Engineer: The site on this SnoaL-like domain-containing protein from Frankiaceae sets a small hydrophobic patch among charged and polar side chains. A minibinder has to cover the patch while giving those polar groups partners.

The target is: MDLADRLALGELPARYGDLIDDRNWRDLDQIFLADATFEIPGQVLDGLAEIRAFMVQARHPRTHIMTNIYVDETPDGVILRFRLVGMRPDGRISSGRYRDVVVRRPDGWRVARRVFTATPYEESA

The starting binder is: DDRIEKYLDELSDEDLIALVKVTARNALGLKNDEPFFKEIQREFKEDIKESGDVIKAARKFLKIIKELKNQ

Computed backbone of the complex, before any changes:
């Protein structure tokens, strides 16, 4: 994986967060494959349409800050790991961790599989 | 929910169908294989077929799901 790919992958979490913060549900295809899966606590969203639907109806922090980004090459593919620091309207902080399997497409990188885990449940238990 | 209403015009028919499905699972705690979930989906699809209006059907069923959650 070259430097340009690493820079593009580093940007992908920020682009996702910005799309959600702007309520730009239509452009989520810039982040996810059409057949992507997104596992959240208690359910798996199967396909971009379900992912978009979840984002539309979910309660979101006002601002998604995506940070602590790692790009790993593994036998199972390219893995992107990063954290959410979410600023809620009530002043509280949402926290969690993402693990994405990402694939290269002609027009950029896309998420094929995502797992979100809330902190501190996954990280402090 | 009022949060959802303002975005409905931005969603494709496919997205609107997914929205009713995901909302039924999340709001009512239903799984895909449960008879009541399947009944909601069947009735929703029949309403689409009869009305020819996916966004109107989605509004109707999102309201039904909200009422069921509040019982």
């Amino acid at each position: 994986m070259d430097l340009a790919d690493r820079l593009a992958l580093g940007e992908l979490p920020a682009r996702y967060g910005d799309l959600i913060d702007d309520r730009n549900w239509r452009d989520l295809d810039q982040i996810f494959l059409a057949d992507a899966t997104f596992e959240i606590p208690g359910q798996v969203l199967d396909g971009l349409a379900e992912i978009r639907a979840f984002m539309v109806q979910a309660r979101h922090p006002r601002t998604h800050i995506m940070t602590n980004i790692y790009v790993d090459e593994t036998p199972d593919g390219v893995i992107l790991r990063f954290r959410l620091v979410g600023m809620r309207p009530d002043g509280r902080i949402s926290s969690g961790r993402y693990r994405d399997v990402v694939v290269r497409r002609p027009d950029g990188w896309r998420v094929a599989r995502r797992v979100f885990t809330a902190t501190p449940y996954e990280e402090s238990a | 929910d009022d949060r959802i209403e303002k975005y409905l015009d931005e969603l494709s028919d496919e997205d609107l169908i997914a929205l009713v499905k995901v909302t039924a699972r999340n709001a009512l705690g239903l799984k895909n294989d449960e008879p009541f979930f399947k009944e909601i989906q069947r009735e929703f699809k029949e309403d689409i077929k009869e009305s020819g209006d996916v966004i109107k059907a989605a509004r109707k069923f999102l309201k039904i799901i909200k009422e069921l959650k509040n019982q």

Analyst: All structures and binding outcomes here are computed, not measured. The binder's second helix lies along the target helix running from A49 to Q57, while its first helix reaches the target's W25 and V56. Each round is compared with the reference, the best design so far.

Engineer: What comes of the binder replacements Y7E+E14D+L19I?

Analyst: A much weaker binder is expected, with no reliable placement on the target. Y7 originally rests against target R23, W25 and V56, E14 against A49, and L19 against A53, V56 and Q57. Trading a ring for a charge and reshaping the leucine may spoil that hydrophobic fit.

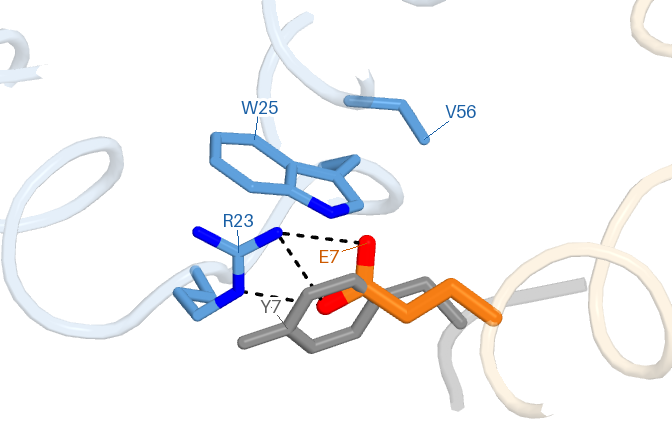
Y7E near target R23, W25 and V56, with the old side chain gray, the new one orange and target residues blue. Each close-up shows one of several predicted models, with close polar atoms joined by dashes; the description keeps to bonds found in a majority of the models.

Engineer: And R3I+R59K+F61Y?

Analyst: This is computed to be strongly unfavorable. Binder R3 hydrogen-bonds to the backbone of target Q57 and A58, which isoleucine cannot do; it only grazes target R23 and V56. Binder positions 59 and 61 make no lasting target contact before or after, though they could affect the fold.

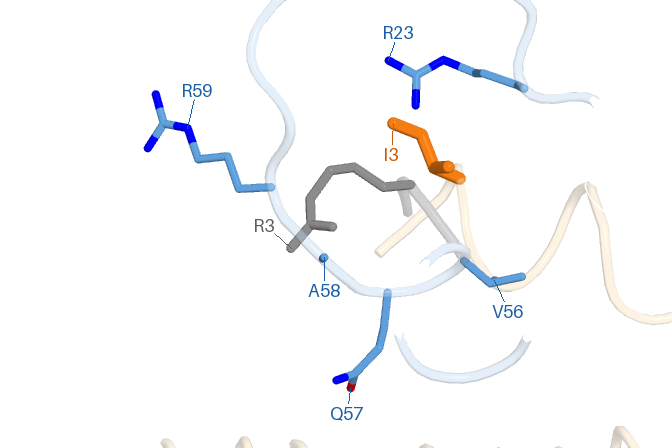
R3I with target R23, V56, Q57, A58 and R59.

Engineer: What about Y7I+L11I?

Analyst: Expect a far weaker binder, whose position the model cannot settle. Y7 gives up its ring, and loop residue L11, which lies against target R52, changes shape. Both remain hydrophobic, suggesting that hydrophobicity alone is insufficient.

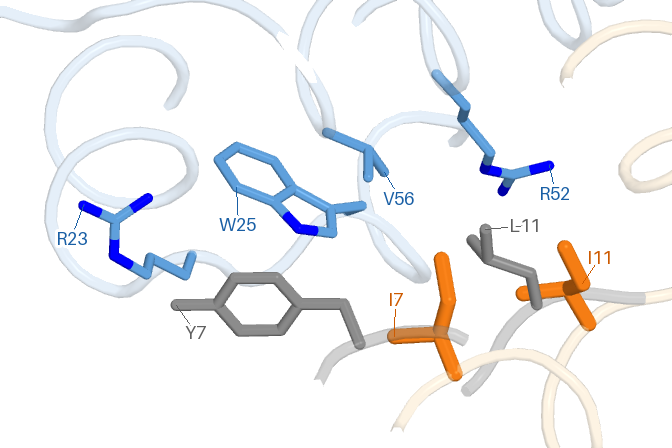
Y7I+L11I with target R23, W25, R52 and V56.

Engineer: How does R3Y+E14D fare?

Analyst: Predicted binding is essentially unchanged. Y3 exchanges arginine's backbone bonds for a hydrogen bond to target R23 and removes a positive charge near target R59. The shorter D14 only brushes target A49. The reference stays.

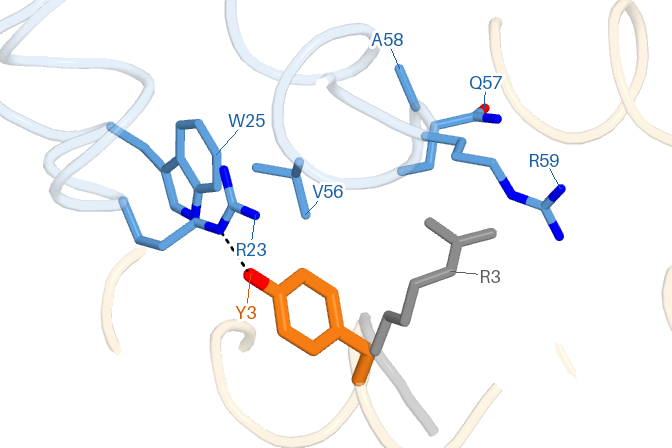
R3Y with target R23, W25 and V56 through R59.

Engineer: What happens with R3I+Y7Q+D15E?

Analyst: The combination is computed to be highly unfavorable, and no dependable complex emerges. It removes the binder's hydrogen-bonding group at 3 and ring at 7, and lengthens the acid that pairs with target R52. Their effects cannot be separated.

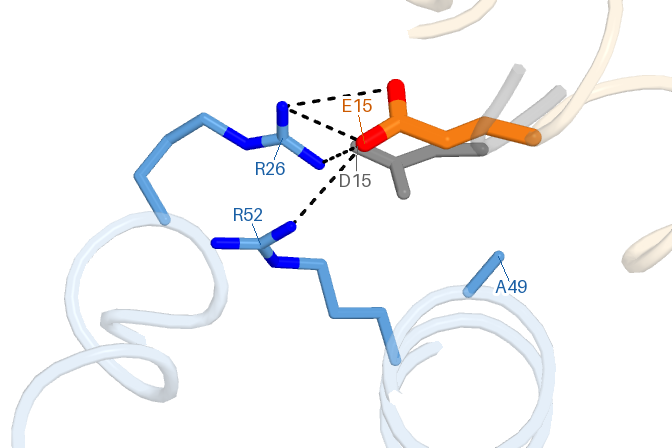
D15E with target R26, A49 and R52.

Engineer: And R3I+V22T+N26E?

Analyst: Much weaker binding is expected, again without a trustworthy placement. Besides the loss of R3, threonine adds a hydroxyl where V22 nestles against target E50, A53 and F54. Glutamate puts a charge where N26 hydrogen-bonds to target Q43. Burying either group could be costly.

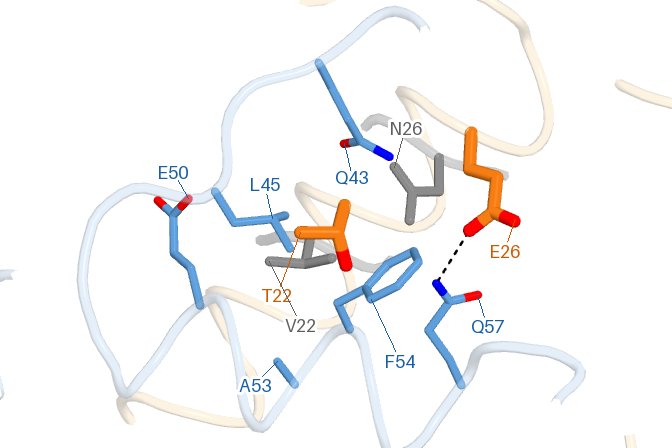
V22T+N26E with target Q43, L45, E50, A53, F54 and Q57.

Engineer: What does Y7L+E10K do?

Analyst: It is expected to give a far weaker binder, with no convincing bound arrangement. Leucine lacks tyrosine's flat face, and binder position 10 turns positive beside target W25 and R26, which E10 only skims. Poorer fit and repulsion are both plausible.

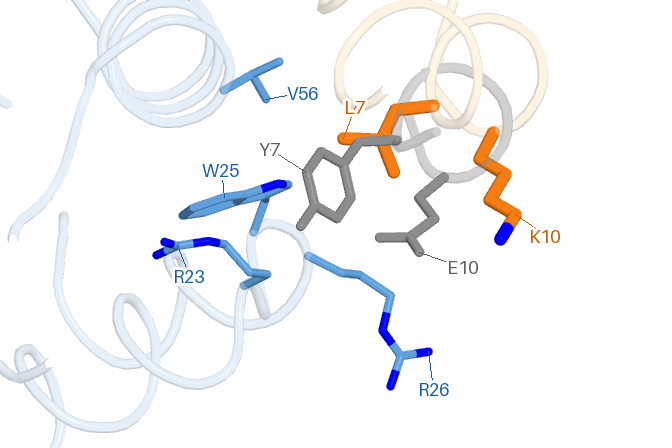
Y7L+E10K with target R23, W25, R26 and V56.

Engineer: How about R3H+A27Q+I55K?

Analyst: This is expected to be a much stronger binder. H3 hydrogen-bonds to the backbone of target V56 and Q57, probably without arginine's repulsion from target R59. Q27 adds a hydrogen bond to target Q57, where alanine had no steady contact. Binder position 55 stays out of the interface. No single replacement can take the credit, and all three enter the reference.

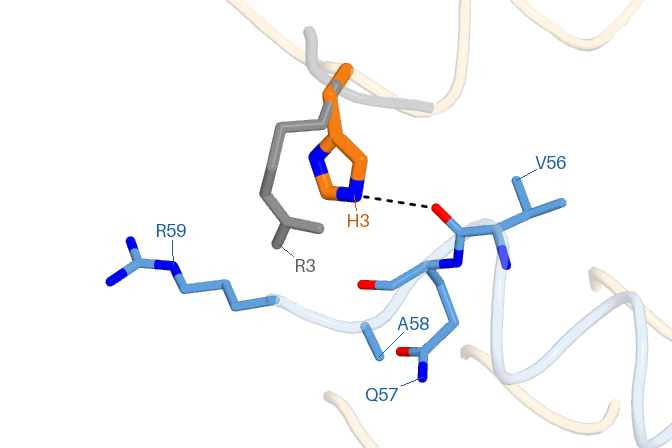
R3H with target V56, Q57, A58 and R59.

Engineer: From there, H3I+E10D+Q27A?

Analyst: The result is computed to be strongly unfavorable. Both new hydrogen-bonding groups go, and D10 loses glutamate's faint touch on target W25. Binder L19 also slips off target V56, and binder V22 off target Q57, so those polar anchors may help seat the hydrophobic contacts.

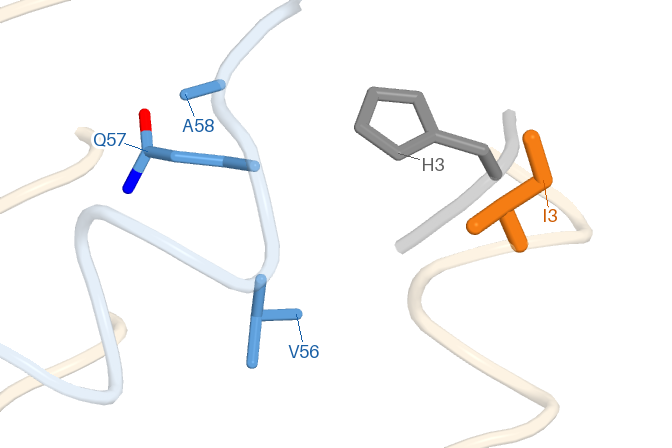
H3I with target V56, Q57 and A58.

Engineer: And E14K+A18L+R25E?

Analyst: A much weaker binder is predicted. K14 leaves target A49, and E25 forfeits the salt bridge to target E50, which it may now repel. L18 still meets target A49 and E50, but its bulk may shift the binder. Elsewhere, binder D15 loses target R52 and binder I4 loses target Q57, and gains such as a bridge from binder E10 to target R26 do not compensate.

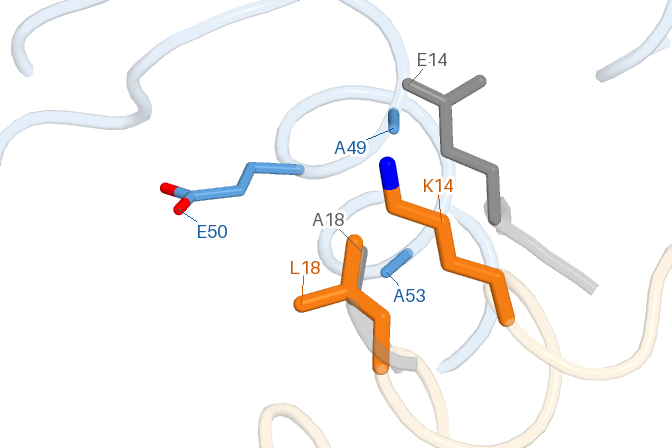
A18L+E14K with target A49, E50 and A53.

Engineer: What of T23Y+N26Y?

Analyst: These are computed to be unfavorable. Y23 leans on target Q57, which threonine hardly reached, and Y26 lies against target I40, Q43 and F54. However, N26's hydrogen bond to target Q43 and contact with Q57 disappear. Added bulk seems a poor substitute.

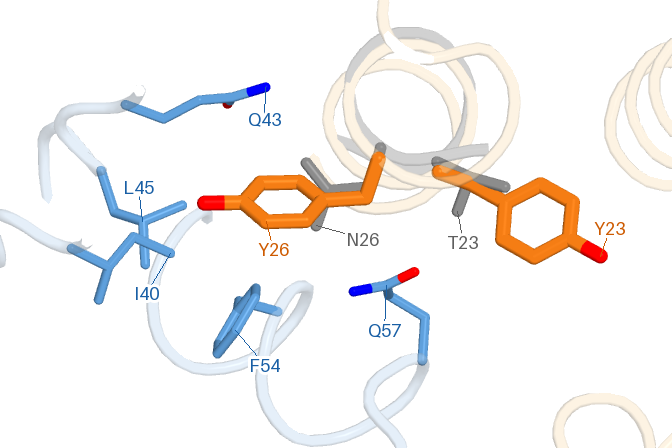
N26Y+T23Y with target I40, Q43, L45, F54 and Q57.

Engineer: And A18P+K21V?

Analyst: Binding is expected to be far weaker, and the placement becomes uncertain. Proline probably distorts the binder's second helix where A18 meets target A49 and E50, while valine cannot keep K21's salt bridge to target E50.

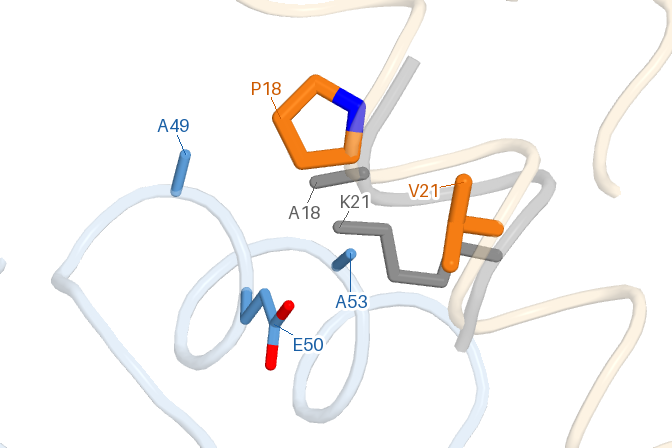
A18P+K21V with target A49, E50 and A53.

Engineer: How does Y7V+L19N+N26Q turn out?

Analyst: It is computed to be very unfavorable. V7 loses tyrosine's contacts, and polar N19 only skims target A53 and Q57. Q26 keeps its bond to target Q43 and contact with F54, but leaves Q57. New hydrogen bonds form elsewhere, yet binder I4, E14 and D15 lose contacts, suggesting that the interface shifts without its hydrophobic center.

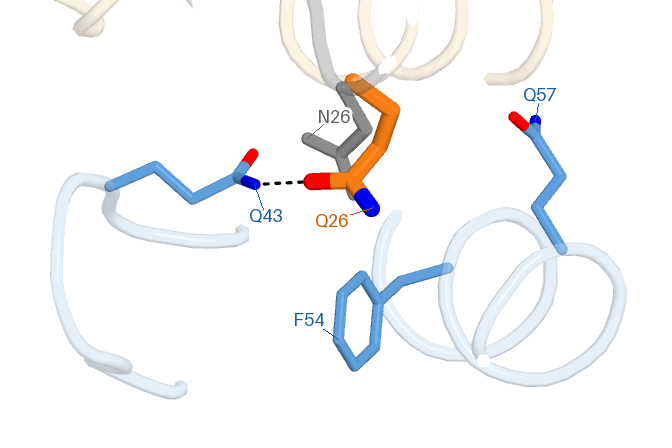
N26Q with target Q43, F54 and Q57.

Engineer: What about D15E+N26T?

Analyst: A stronger binder is expected. The longer E15 bridges both target R26 and R52 and touches A49, whereas aspartate bridged only R52. T26 leaves target F54 but keeps the Q43 hydrogen bond and Q57 contact. Binder K31 gains a bond to the backbone of target G42, while binder V22 loses target Q57. Both replacements join the reference. D15E's earlier poor showing may therefore reflect its companions.

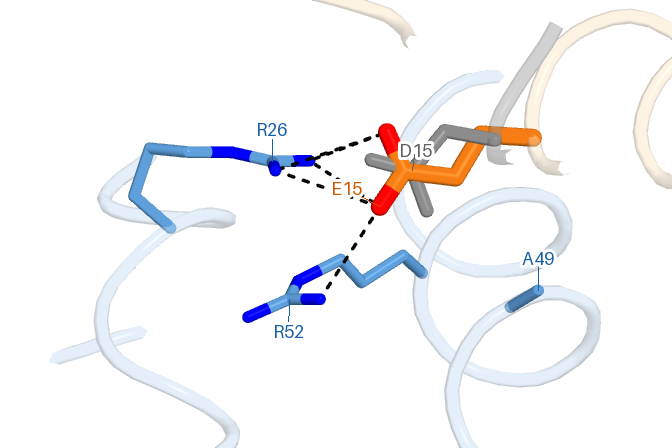
D15E with target R26, A49 and R52.

Engineer: And D1F+Y7H+K21A?

Analyst: That set is computed to be unfavorable. F1 loses aspartate's marginal contact with target R59, H7 keeps target V56 but not W25, and A21 gives up the salt bridge to target E50. Any of these losses could contribute.

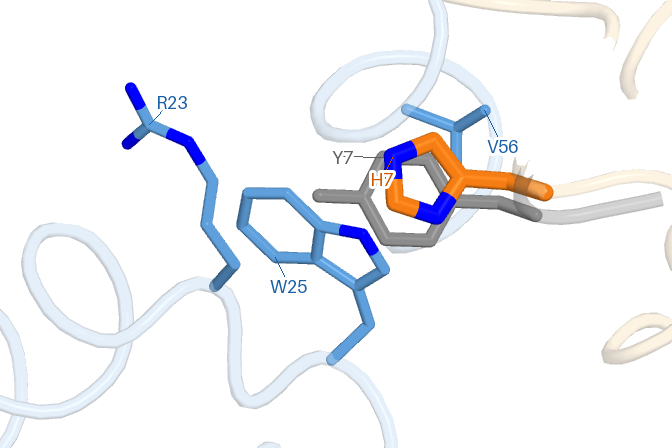
Y7H with target R23, W25 and V56.

Engineer: What does Y7H+K69A give?

Analyst: It is expected to be a weaker binder. H7 retains both target W25 and V56, even hydrogen-bonding to W25, and binder position 69 has no steady target contact either way. The contacts do not explain the decline.

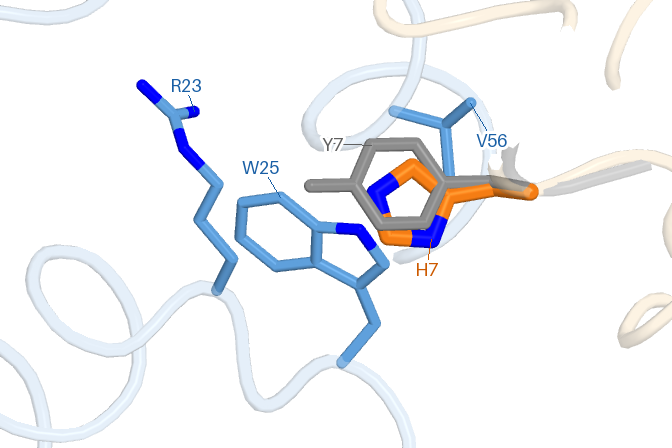
Y7H with target R23, W25 and V56.

Engineer: Which design comes out best?

Analyst: The one carrying R3H+D15E+N26T+A27Q+I55K. It is expected to be a much stronger binder than the start, with a confidently modelled interface.

Its sequence is: DDHIEKYLDELSDEELIALVKVTARTQLGLKNDEPFFKEIQREFKEDIKESGDVKKAARKFLKIIKELKNQ

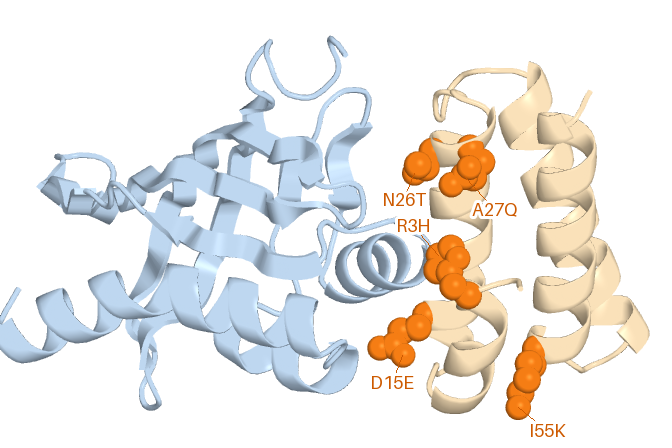
The final complex, with the target pale blue, the binder pale orange and side chains that differ from the start as orange spheres.

Engineer: So what does this target want from a binder?

Analyst: The predictions favor a hydrophobic center: binder Y7 against target W25 and V56, binder L19 and V22 over the target surface around A53, and a small binder A18 beside target A49. Around it they favor complementary charges, with binder E15 between target R26 and R52, and binder K21 and R25 facing target E50. Hydrogen bonds secure the edges, from binder H3 to the backbone of target V56 and Q57, binder T26 to target Q43, and binder Q27 to target Q57.

They disfavor designs that replace Y7, put isoleucine at 3, make 19 or 22 polar, place bulk or proline at 18, add tyrosines at 23 and 26, or remove the positive charges facing target E50. Since every round combines replacements, these preferences for individual positions remain inferences.